The target is the bacterial General stress protein 18.

Target sequence: MKKRVAVLVTHEFEDAEYSEPVEAFRATRNSVTNIENKAGNIVYGKNRKISVSIDKGIDEVNVHEFDALLLPGGESPSRLYIDDRFVLFVRKFANTQKPIFMCPSSPILLIHAGVIKGRRITHMQSIYKDLEDAGAVLYDQEVINDNNMYISSRSTQDLPFFIQETIKVLNR

Starting nanobody, numbered sequentially along the chain: QLQLVESGGGLVQAGGSMRLSCAASGSISGYVMGWHRQAPGKQRELVAAISSYFIFYDDSVKGRFTISRDNTKNTVYLQMNSLKVEDTAVYYCARIGVVINPRTYWGQGTQVTVSS

The two are predicted to dock like this:
Amino acid sequence: MKKRVAVLVTHEFEDAEYSEPVEAFRATRNSVTNIENKAGNIVYGKNRKISVSIDKGIDEVNVHEFDALLLPGGESPSRLYIDDRFVLFVRKFANTQKPIFMCPSSPILLIHAGVIKGRRITHMQSIYKDLEDAGAVLYDQEVINDNNMYISSRSTQDLPFFIQETIKVLNR
Amino acid sequence: QLQLVESGGGLVQAGGSMRLSCAASGSISGYVMGWHRQAPGKQRELVAAISSYFIFYDDSVKGRFTISRDNTKNTVYLQMNSLKVEDTAVYYCARIGVVINPRTYWGQGTQVTVSS
């Protein structure tokens, strides 16, 4: 029952939103592949508590290699969406209907991928207007699970609820 | 070097209960702690895990087993209720490696035998 989790992550990610889910996934018999521009790159969290070694470049991966996608928050999502290759990967992944795990700021990447309209989402307040304008169905809850396809988290303080839900989804 | 010592195993009749303890020689705070088991002729398998962020149970024990921890005593527990013969195994405590400290530490194990 080993699942393969892709992580799209770059500089200035929210440290706990990478480390805590990844540790939980690995501890519960799952593998994690860190994806950014180039294998071997090192990216640093916004709080400078952790760094992440990139396993595969975005040009080296296919969505069918993975069972789920994790999108850590912080500034990482807004840095990723300026590069069409990451946006295209997210769009293709969403079209497979496999789970996407979204940290509080990371739904912005799905907005740019054009795959958020009509989906049930929770989020950080600062992107409320962007999500509303994109046609998301918005909730103010710790975690929202939209049909095991979009799992979203409201805040870093809500990580325990988010992680528990993602583990439940991966174990299905 | 971290040491993990399991205790509380033994012989129990099916339907019975047993509580395992795992005493760590160092801090368990900030880590994922796990209970694994190995039945004769089988591979070691994850039974339950706990951290400050989640609790996980394998489907075979969900509803019957409860994992818990006391960070002030550096101790992890596994309460096992409604025991079945197929729960017979050596039970191992683990402190799971994390991103900045990838080494996983294992205890020596404690035998649990469930008789019908």
């Amino acid at each position: 029952m080993k699942k393969r989790v892709a992580v799209l992550v770059t500089h200035e990610f929210e440290d706990a939103e990478y480390s805590e889910p990844v540790e939980a996934f690995r501890a519960t018999r799952n593998s994690v592949t860190n994806i950014e521009n180039k294998a071997g790159n090192i990216v640093y969290g916004k709080n400078r508590k952790i760094s992440v070694s990139i396993d595969k470049g975005i040009d080296e991966v296919n969505v069918h290699e993975f069972d789920a996608l994790l999108l850590p928050g912080g500034e990482s999502p807004s840095r990723l969406y300026i590069d069409d290759r990451f946006v295209l990967f997210v769009r293709k992944f969403a079209n497979t209907q496999k789970p996407i795990f979204m940290c509080p700021s990371s739904p912005i990447l799905l907005i740019h991928a054009g795959v958020i309209k009509g989906r049930r989402i929770t989020h950080m307040q600062s992107i409320y207007k962007d999500l509303e304008d994109a046609g998301a169905v918005l909730y103010d809850q710790e975690v929202i699970n939209d049909n095991n396809m979009y799992i979203s988290s409201r805040s870093t303080q809500d990580l325990p609820f988010f992680i528990q839900e993602t583990i439940k989804v991966l174990n299905r | 070097q971290l040491q993990l010592v399991e205790s509380g195993g033994g012989l129990v009749q099916a339907g019975g209960s047993m509580r395992l303890s795992c005493a760590a020689s160092g801090s368990i705070s900030g880590y994922v702690m796990g209970w694994h088991r190995q039945a004769p002729g089988k591979q070691r398998e994850l039974v339950a895990a706990i951290s400050s962020y989640f609790i996980f149970y394998d489907d075979s024990v969900k509803g019957r087993f409860t994992i818990s921890r006391d960070n002030t005593k550096n101790t992890v527990y596994l309460q096992m209720n409604s025991l079945k013969v197929e729960d017979t195994a050596v039970y191992y405590c683990a402190r799971i490696g994390v991103v900045i400290n990838p080494r996983t530490y294992w205890g020596q194990g404690t035998q649990v035998t469930v008789s019908s």

All structures and outcomes described here come from computational modelling and scoring of the interface, not from experiment.

## Trial 1: Asp58Lys

The CDR2 mutation Asp58Lys scores far below the starting design, which remains the current lead. The binder's Asp58 forms a salt bridge with Arg29 in a target loop, whereas the lysine variant cannot be placed reliably on the target. Repulsion between two positive side chains is the likely cause.

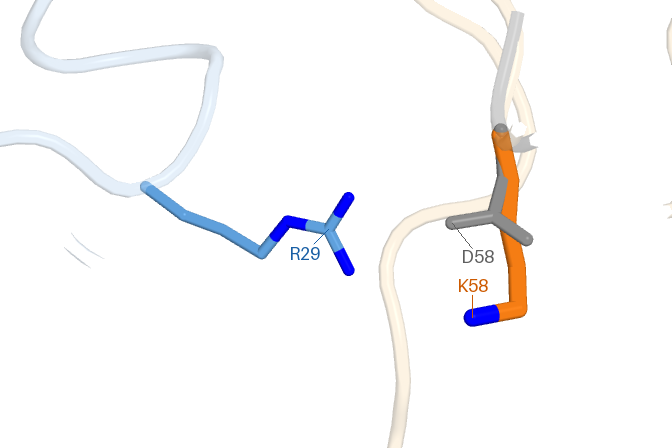
Asp58Lys overlaid on the earlier design's pose, with the old side chain in gray, the new one in orange and target Arg29 in blue. Each close-up shows one of several predicted models, with close polar atoms joined by dashes; the description keeps to bonds found in a majority of the models.

## Trial 2: Val99Ser

In CDR3, Val99Ser scores below the current lead and is dropped. Valine rests against Glu23 on a target helix, and with serine the predicted pose becomes uncertain. The smaller, polar side chain probably offers too little nonpolar surface for this spot.

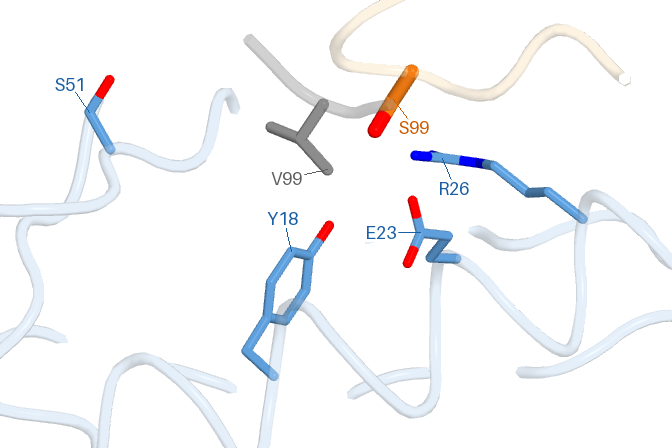
Val99Ser with target Tyr18, Glu23, Arg26 and Ser51.

## Trial 3: Phe54Gly

With Phe54Gly, the design scores far below the current lead. The CDR2 phenylalanine lies against the target's helical residues Ala24, Thr28 and Ile163, and no dependable complex is predicted without it. Glycine presumably leaves this largely nonpolar patch uncovered and may also loosen the loop. Phe54 stays.

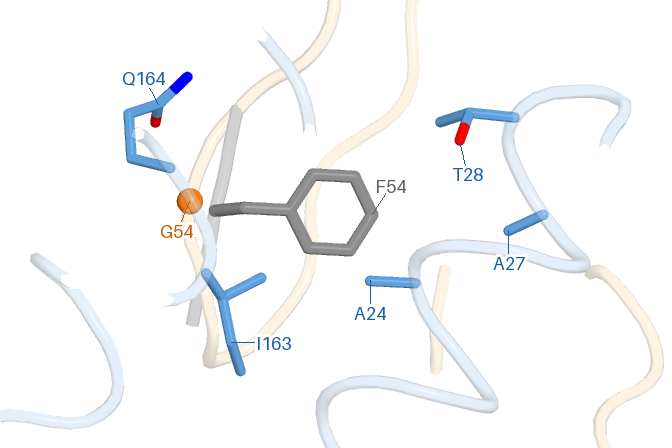
Phe54Gly overlaid on the earlier design's pose, with target Ala24, Ala27, Thr28, Ile163 and Gln164.

## Trial 4: Val98Thr

Val98Thr, in CDR3, scores far above the current lead and takes its place. Both side chains pack against target Glu23, while the neighbouring binder residue, Val99, gains contact with target Tyr18. Threonine keeps the branched shape of valine but exchanges a methyl group for a hydroxyl. That may suit the surroundings of a charged glutamate and let the loop settle more closely, although no hydrogen bond from the new hydroxyl is seen.

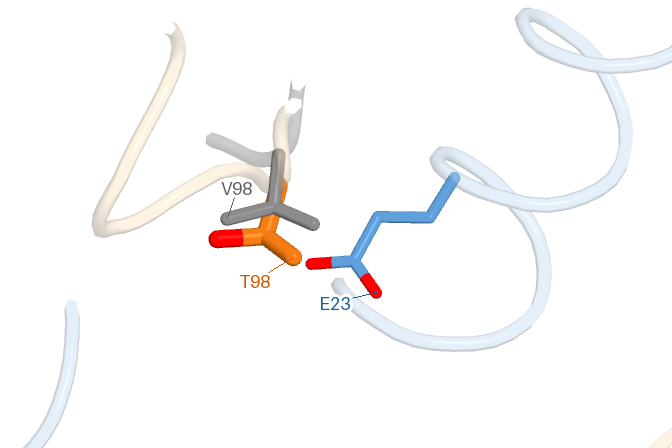
Val98Thr beside target Glu23.

## Trial 5: Phe56Val

The CDR2 variant Phe56Val scores far below the current lead and is set aside. Phenylalanine spans target Thr28, Arg29 and Asn171, but valine reaches only Thr28. The effects spread: binder Ile55 loses its backbone hydrogen bond to target Gln164, and binder Tyr53 and Val99 part from target Leu159 and Tyr18, respectively. A new hydrogen bond from Tyr53 to target Glu20 does not make up the difference. The large ring appears to help seat the surrounding interface.

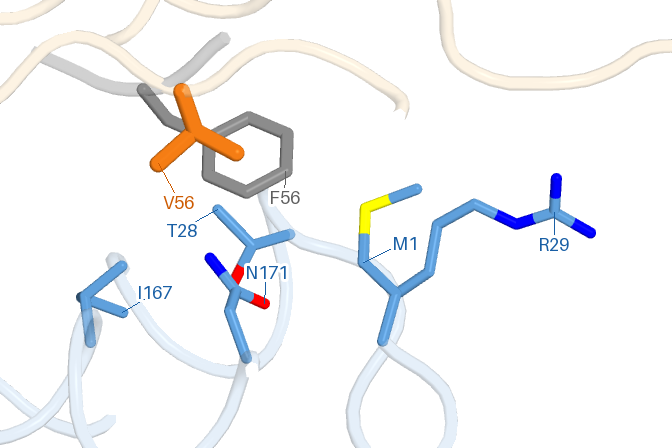
Phe56Val with target Thr28, Arg29, Ile167 and Asn171.

## Trial 6: Ile96Glu

Ile96Glu scores above the current lead and is carried forward with Val98Thr. This CDR3 position touches Ala27 on a target helix both before and after the mutation, so the contacts do not explain the gain. One possibility is that the methylene groups of glutamate preserve the packing while its carboxylate is more at home in water than the tip of isoleucine.

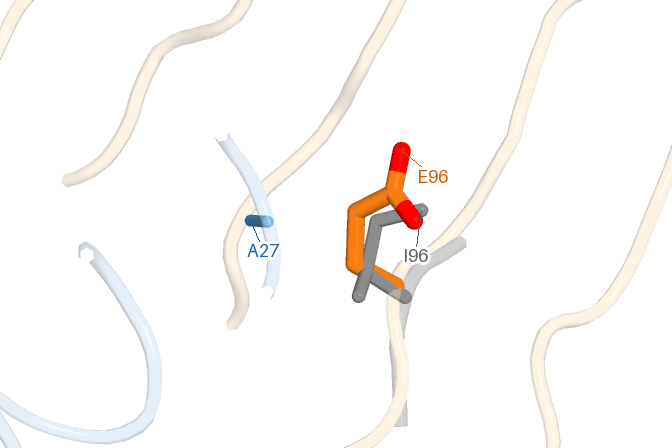
Ile96Glu beside target Ala27.

## Trial 7: Phe56Leu

Phe56Leu scores far below the current lead, which is retained. Leucine keeps contact with target Thr28 and Asn171 and trades Arg29 for Ile167. As with valine, binder Tyr53 gains a hydrogen bond to target Glu20 but leaves Leu159, and the backbone bond from binder Ile55 to target Gln164 disappears. The salt bridge from binder Asp58 to Arg29 goes too. Hydrophobicity alone seems insufficient here, perhaps because a branched chain cannot support CDR2 as a flat ring does.

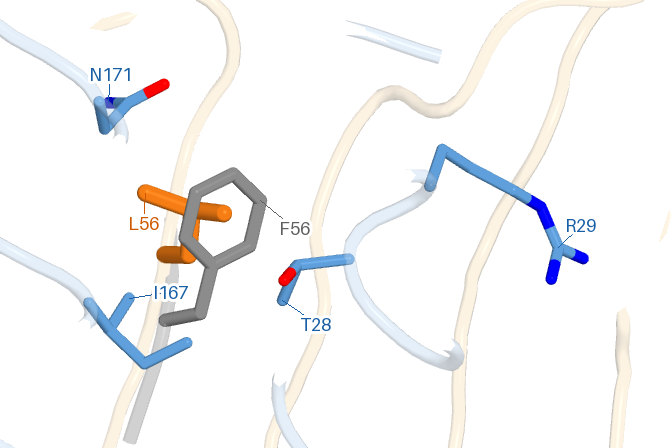
Phe56Leu among target Thr28, Arg29, Ile167 and Asn171.

## Trial 8: Phe56Lys

At the same position, Phe56Lys scores far below the current lead and is discarded. Where the ring lies against target Thr28, Arg29 and Asn171, the lysine variant yields no trustworthy arrangement. It removes the aromatic surface and brings a positive charge near Arg29, and both changes may contribute.

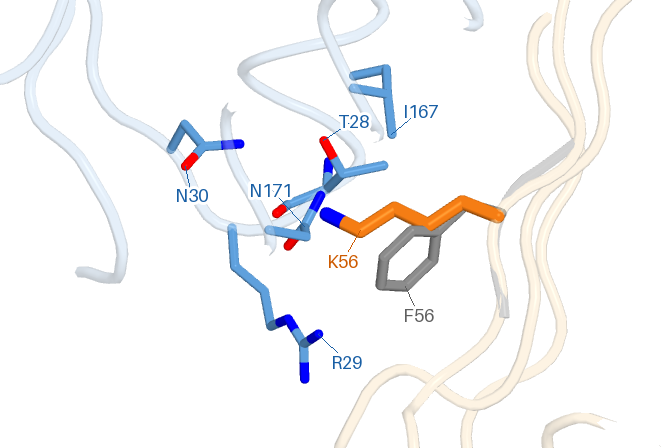
Phe56Lys overlaid on the earlier design's pose, with target Thr28, Arg29, Asn30, Ile167 and Asn171.

## Trial 9: Asn101Asp

The CDR3 mutation Asn101Asp scores above the current lead and joins Ile96Glu and Val98Thr. Neither asparagine nor aspartate makes a lasting contact with the target, so no direct interaction accounts for the result. The added negative charge could act on the shape of the loop or through longer-range electrostatics.

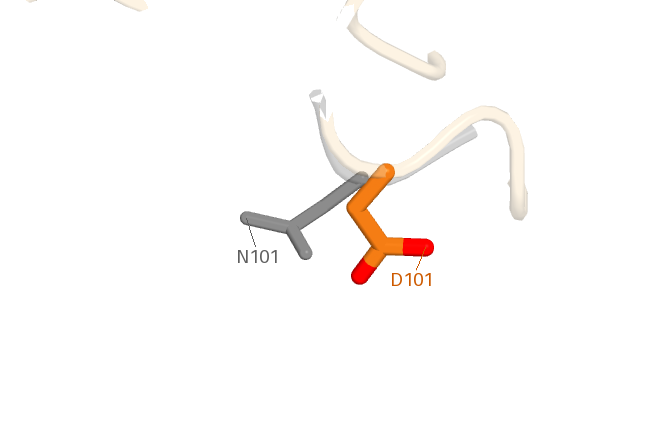
Asn101Asp, with no target residue near enough to be drawn.

## Trial 10: Val99Thr

Val99Thr scores below the current lead, so valine is kept. In this lead, Val99 nestles against target Tyr18, Ser19, Glu23 and Ile50, and makes a backbone hydrogen bond to Glu23. Threonine retains most of this and adds another hydrogen bond to Glu23, but loses Ile50. Together with the serine result, this suggests that nonpolar packing is worth more here than a hydroxyl. The very substitution that helps at position 98 is thus unfavorable one residue along.

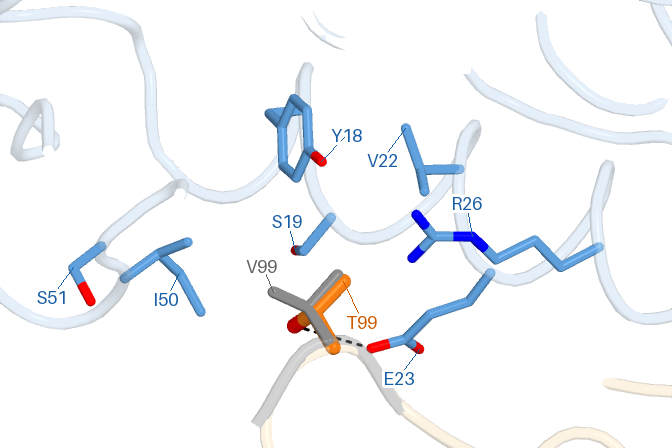
Val99Thr with target Tyr18, Ser19, Glu23, Ile50 and their neighbours.

## Trial 11: Asp58Asn

Asp58Asn scores about level with the current lead and is not adopted. The neutral amide gives up the salt bridge to target Arg29 and finds no stable partner, and binder Phe56 also loses touch with that arginine. The bridge apparently adds little overall, as is common when the attraction of an ion pair is offset by the cost of shedding water.

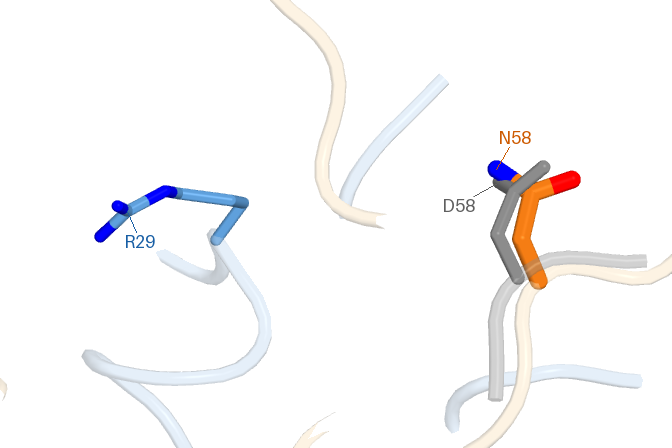
Asp58Asn beside target Arg29.

## Trial 12: Phe54Met

The Phe54Met variant scores below the current lead and is dropped. Phenylalanine here covers target Ala24, Thr28, Ile163, Gln164 and Ile167. Methionine no longer reaches Gln164 or Ile167, and binder Tyr53 slips off target Leu159. A flexible nonpolar chain seems to replace the broad ring only in part, in keeping with the large penalty for glycine.

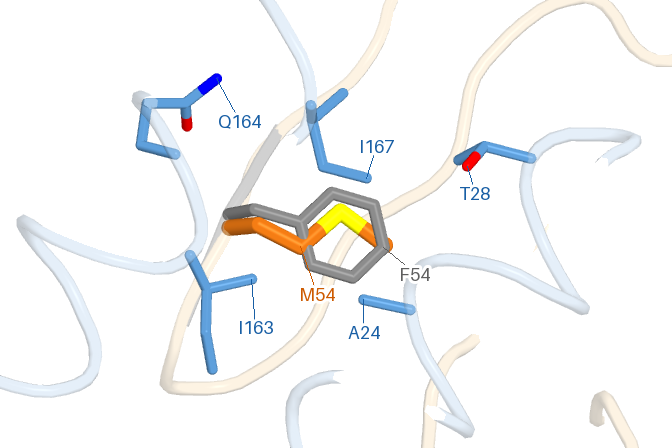
Phe54Met among target Ala24, Thr28, Ile163, Gln164 and Ile167.

## Trial 13: Ser52Asp

With Ser52Asp in CDR2, the design scores about the same as the current lead, which stands. Serine and aspartate each only graze target Pro160. The position probably lies too far toward the rim for this change of charge to matter.

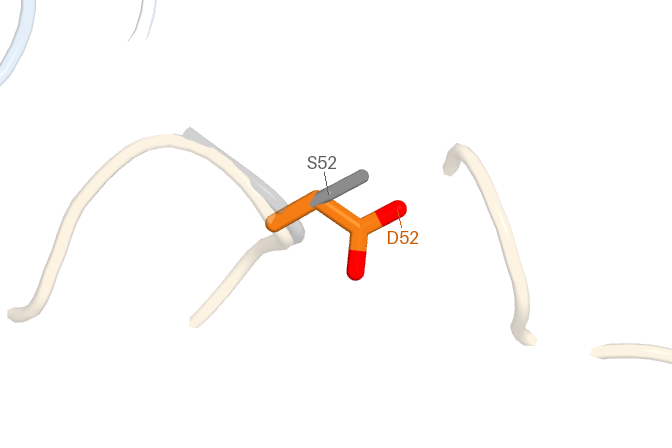
Ser52Asp, with no target residue close enough to appear.

## Trial 14: Thr98Ile

Thr98Ile scores below the current lead, and threonine stays. Isoleucine still leans on target Glu23, but binder Ile100 loses target Ile50, and binder Phe56 and Asp58 both disengage from target Arg29. Threonine outranks both valine and isoleucine, which points to a preference for a small polar group at this position. The bulkier side chain may also shift the binder on the target.

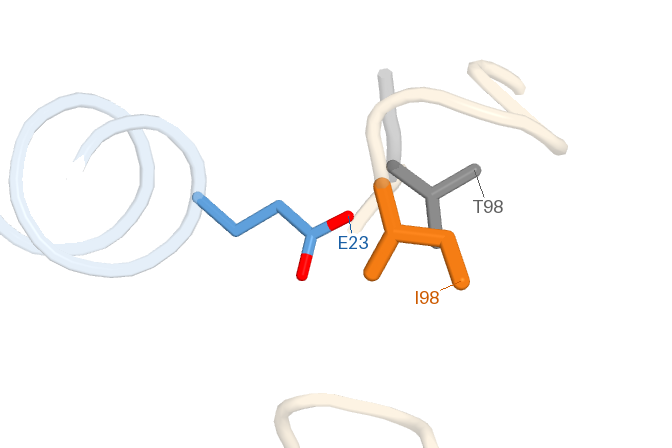
Thr98Ile beside target Glu23.

## Trial 15: Phe56His

The mutation Phe56His scores below the current lead and is not retained. Histidine preserves the contacts that phenylalanine now makes with target Thr28, Ile167 and Asn171, but not with Arg29, which also loses its salt bridge to binder Asp58. The penalty is milder than those of valine, leucine and lysine on earlier leads. A flat ring therefore seems to supply much of what is needed, with the larger, less polar phenyl group preferred.

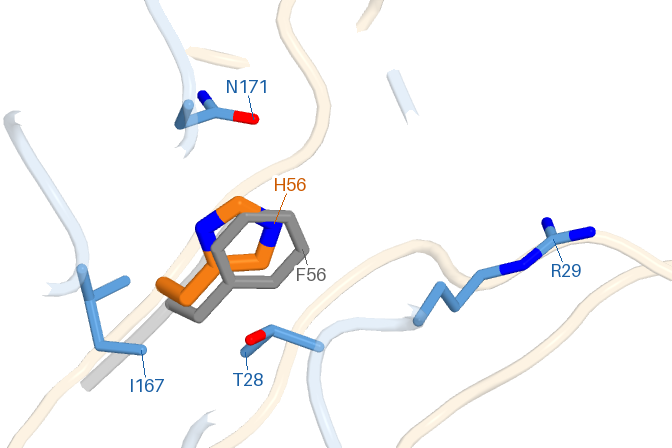
Phe56His with target Thr28, Arg29, Ile167 and Asn171.

## Trial 16: Asp58Leu

Asp58Leu scores roughly on a par with the current lead, which is unchanged. Leucine makes no persistent contact with the target. Target Arg29, deprived of its aspartate partner, leaves binder Leu46 and Phe56 and forms a salt bridge with binder Glu96 instead, which may compensate. Since both uncharged replacements are tolerated, the lysine penalty more likely reflects the positive charge than the missing bridge, although lysine was tried before Glu96 was present.

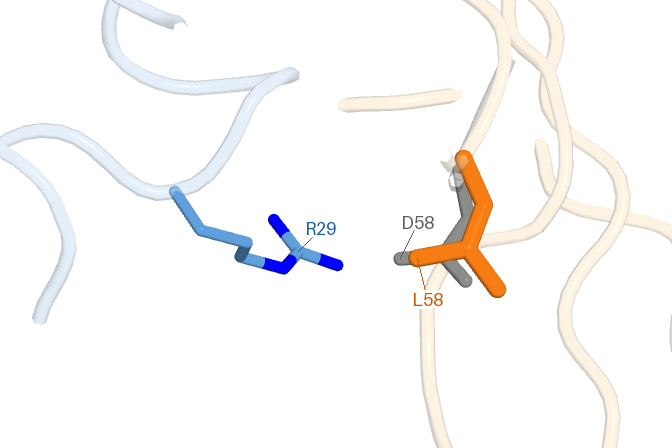
Asp58Leu beside target Arg29.

## The highest-ranked design

The best design of the series carries Ile96Glu/Val98Thr/Asn101Asp. It scores far above the starting nanobody, and its interface is predicted with confidence.

Final sequence: QLQLVESGGGLVQAGGSMRLSCAASGSISGYVMGWHRQAPGKQRELVAAISSYFIFYDDSVKGRFTISRDNTKNTVYLQMNSLKVEDTAVYYCAREGTVIDPRTYWGQGTQVTVSS

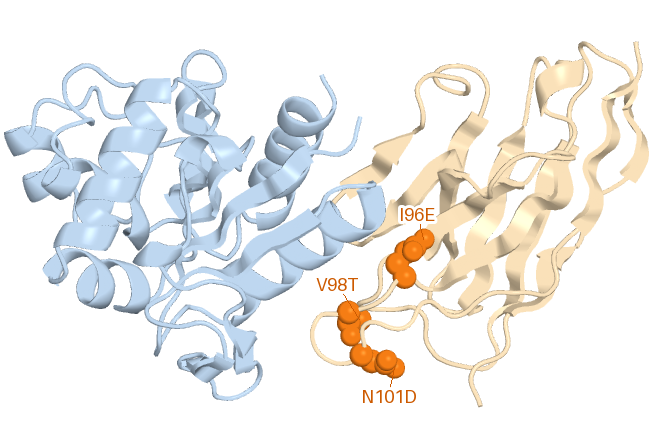
The whole final complex, with the target in pale blue, the binder in pale orange and the side chains of Ile96Glu/Val98Thr/Asn101Asp as orange spheres.

## What the target wants from a binder

The predictions favor an aromatic CDR2 laid across the target's helices. Phenylalanine is the best residue tried at binder position 54, over target Ala24, Thr28 and Ile163, and at position 56, against target Thr28, Arg29, Ile167 and Asn171. Alongside them, binder Tyr53 covers target Glu20, Leu159, Pro160 and Ile163, and binder Ile55 makes a backbone hydrogen bond to target Gln164, though neither position was varied.

In CDR3, the models favor a small polar threonine at 98, beside target Glu23, followed by a nonpolar valine at 99 that reaches target Tyr18 and Ile50. Acidic residues are preferred at binder positions 96 and 101, for reasons the contacts leave open. Position 52 tolerates aspartate, and position 58 accepts an acidic or uncharged side chain.

The changes to avoid, by these predictions, are a positive charge near target Arg29, the loss of either phenyl ring at binder positions 54 and 56, a purely aliphatic side chain at 98 and a small polar one at 99.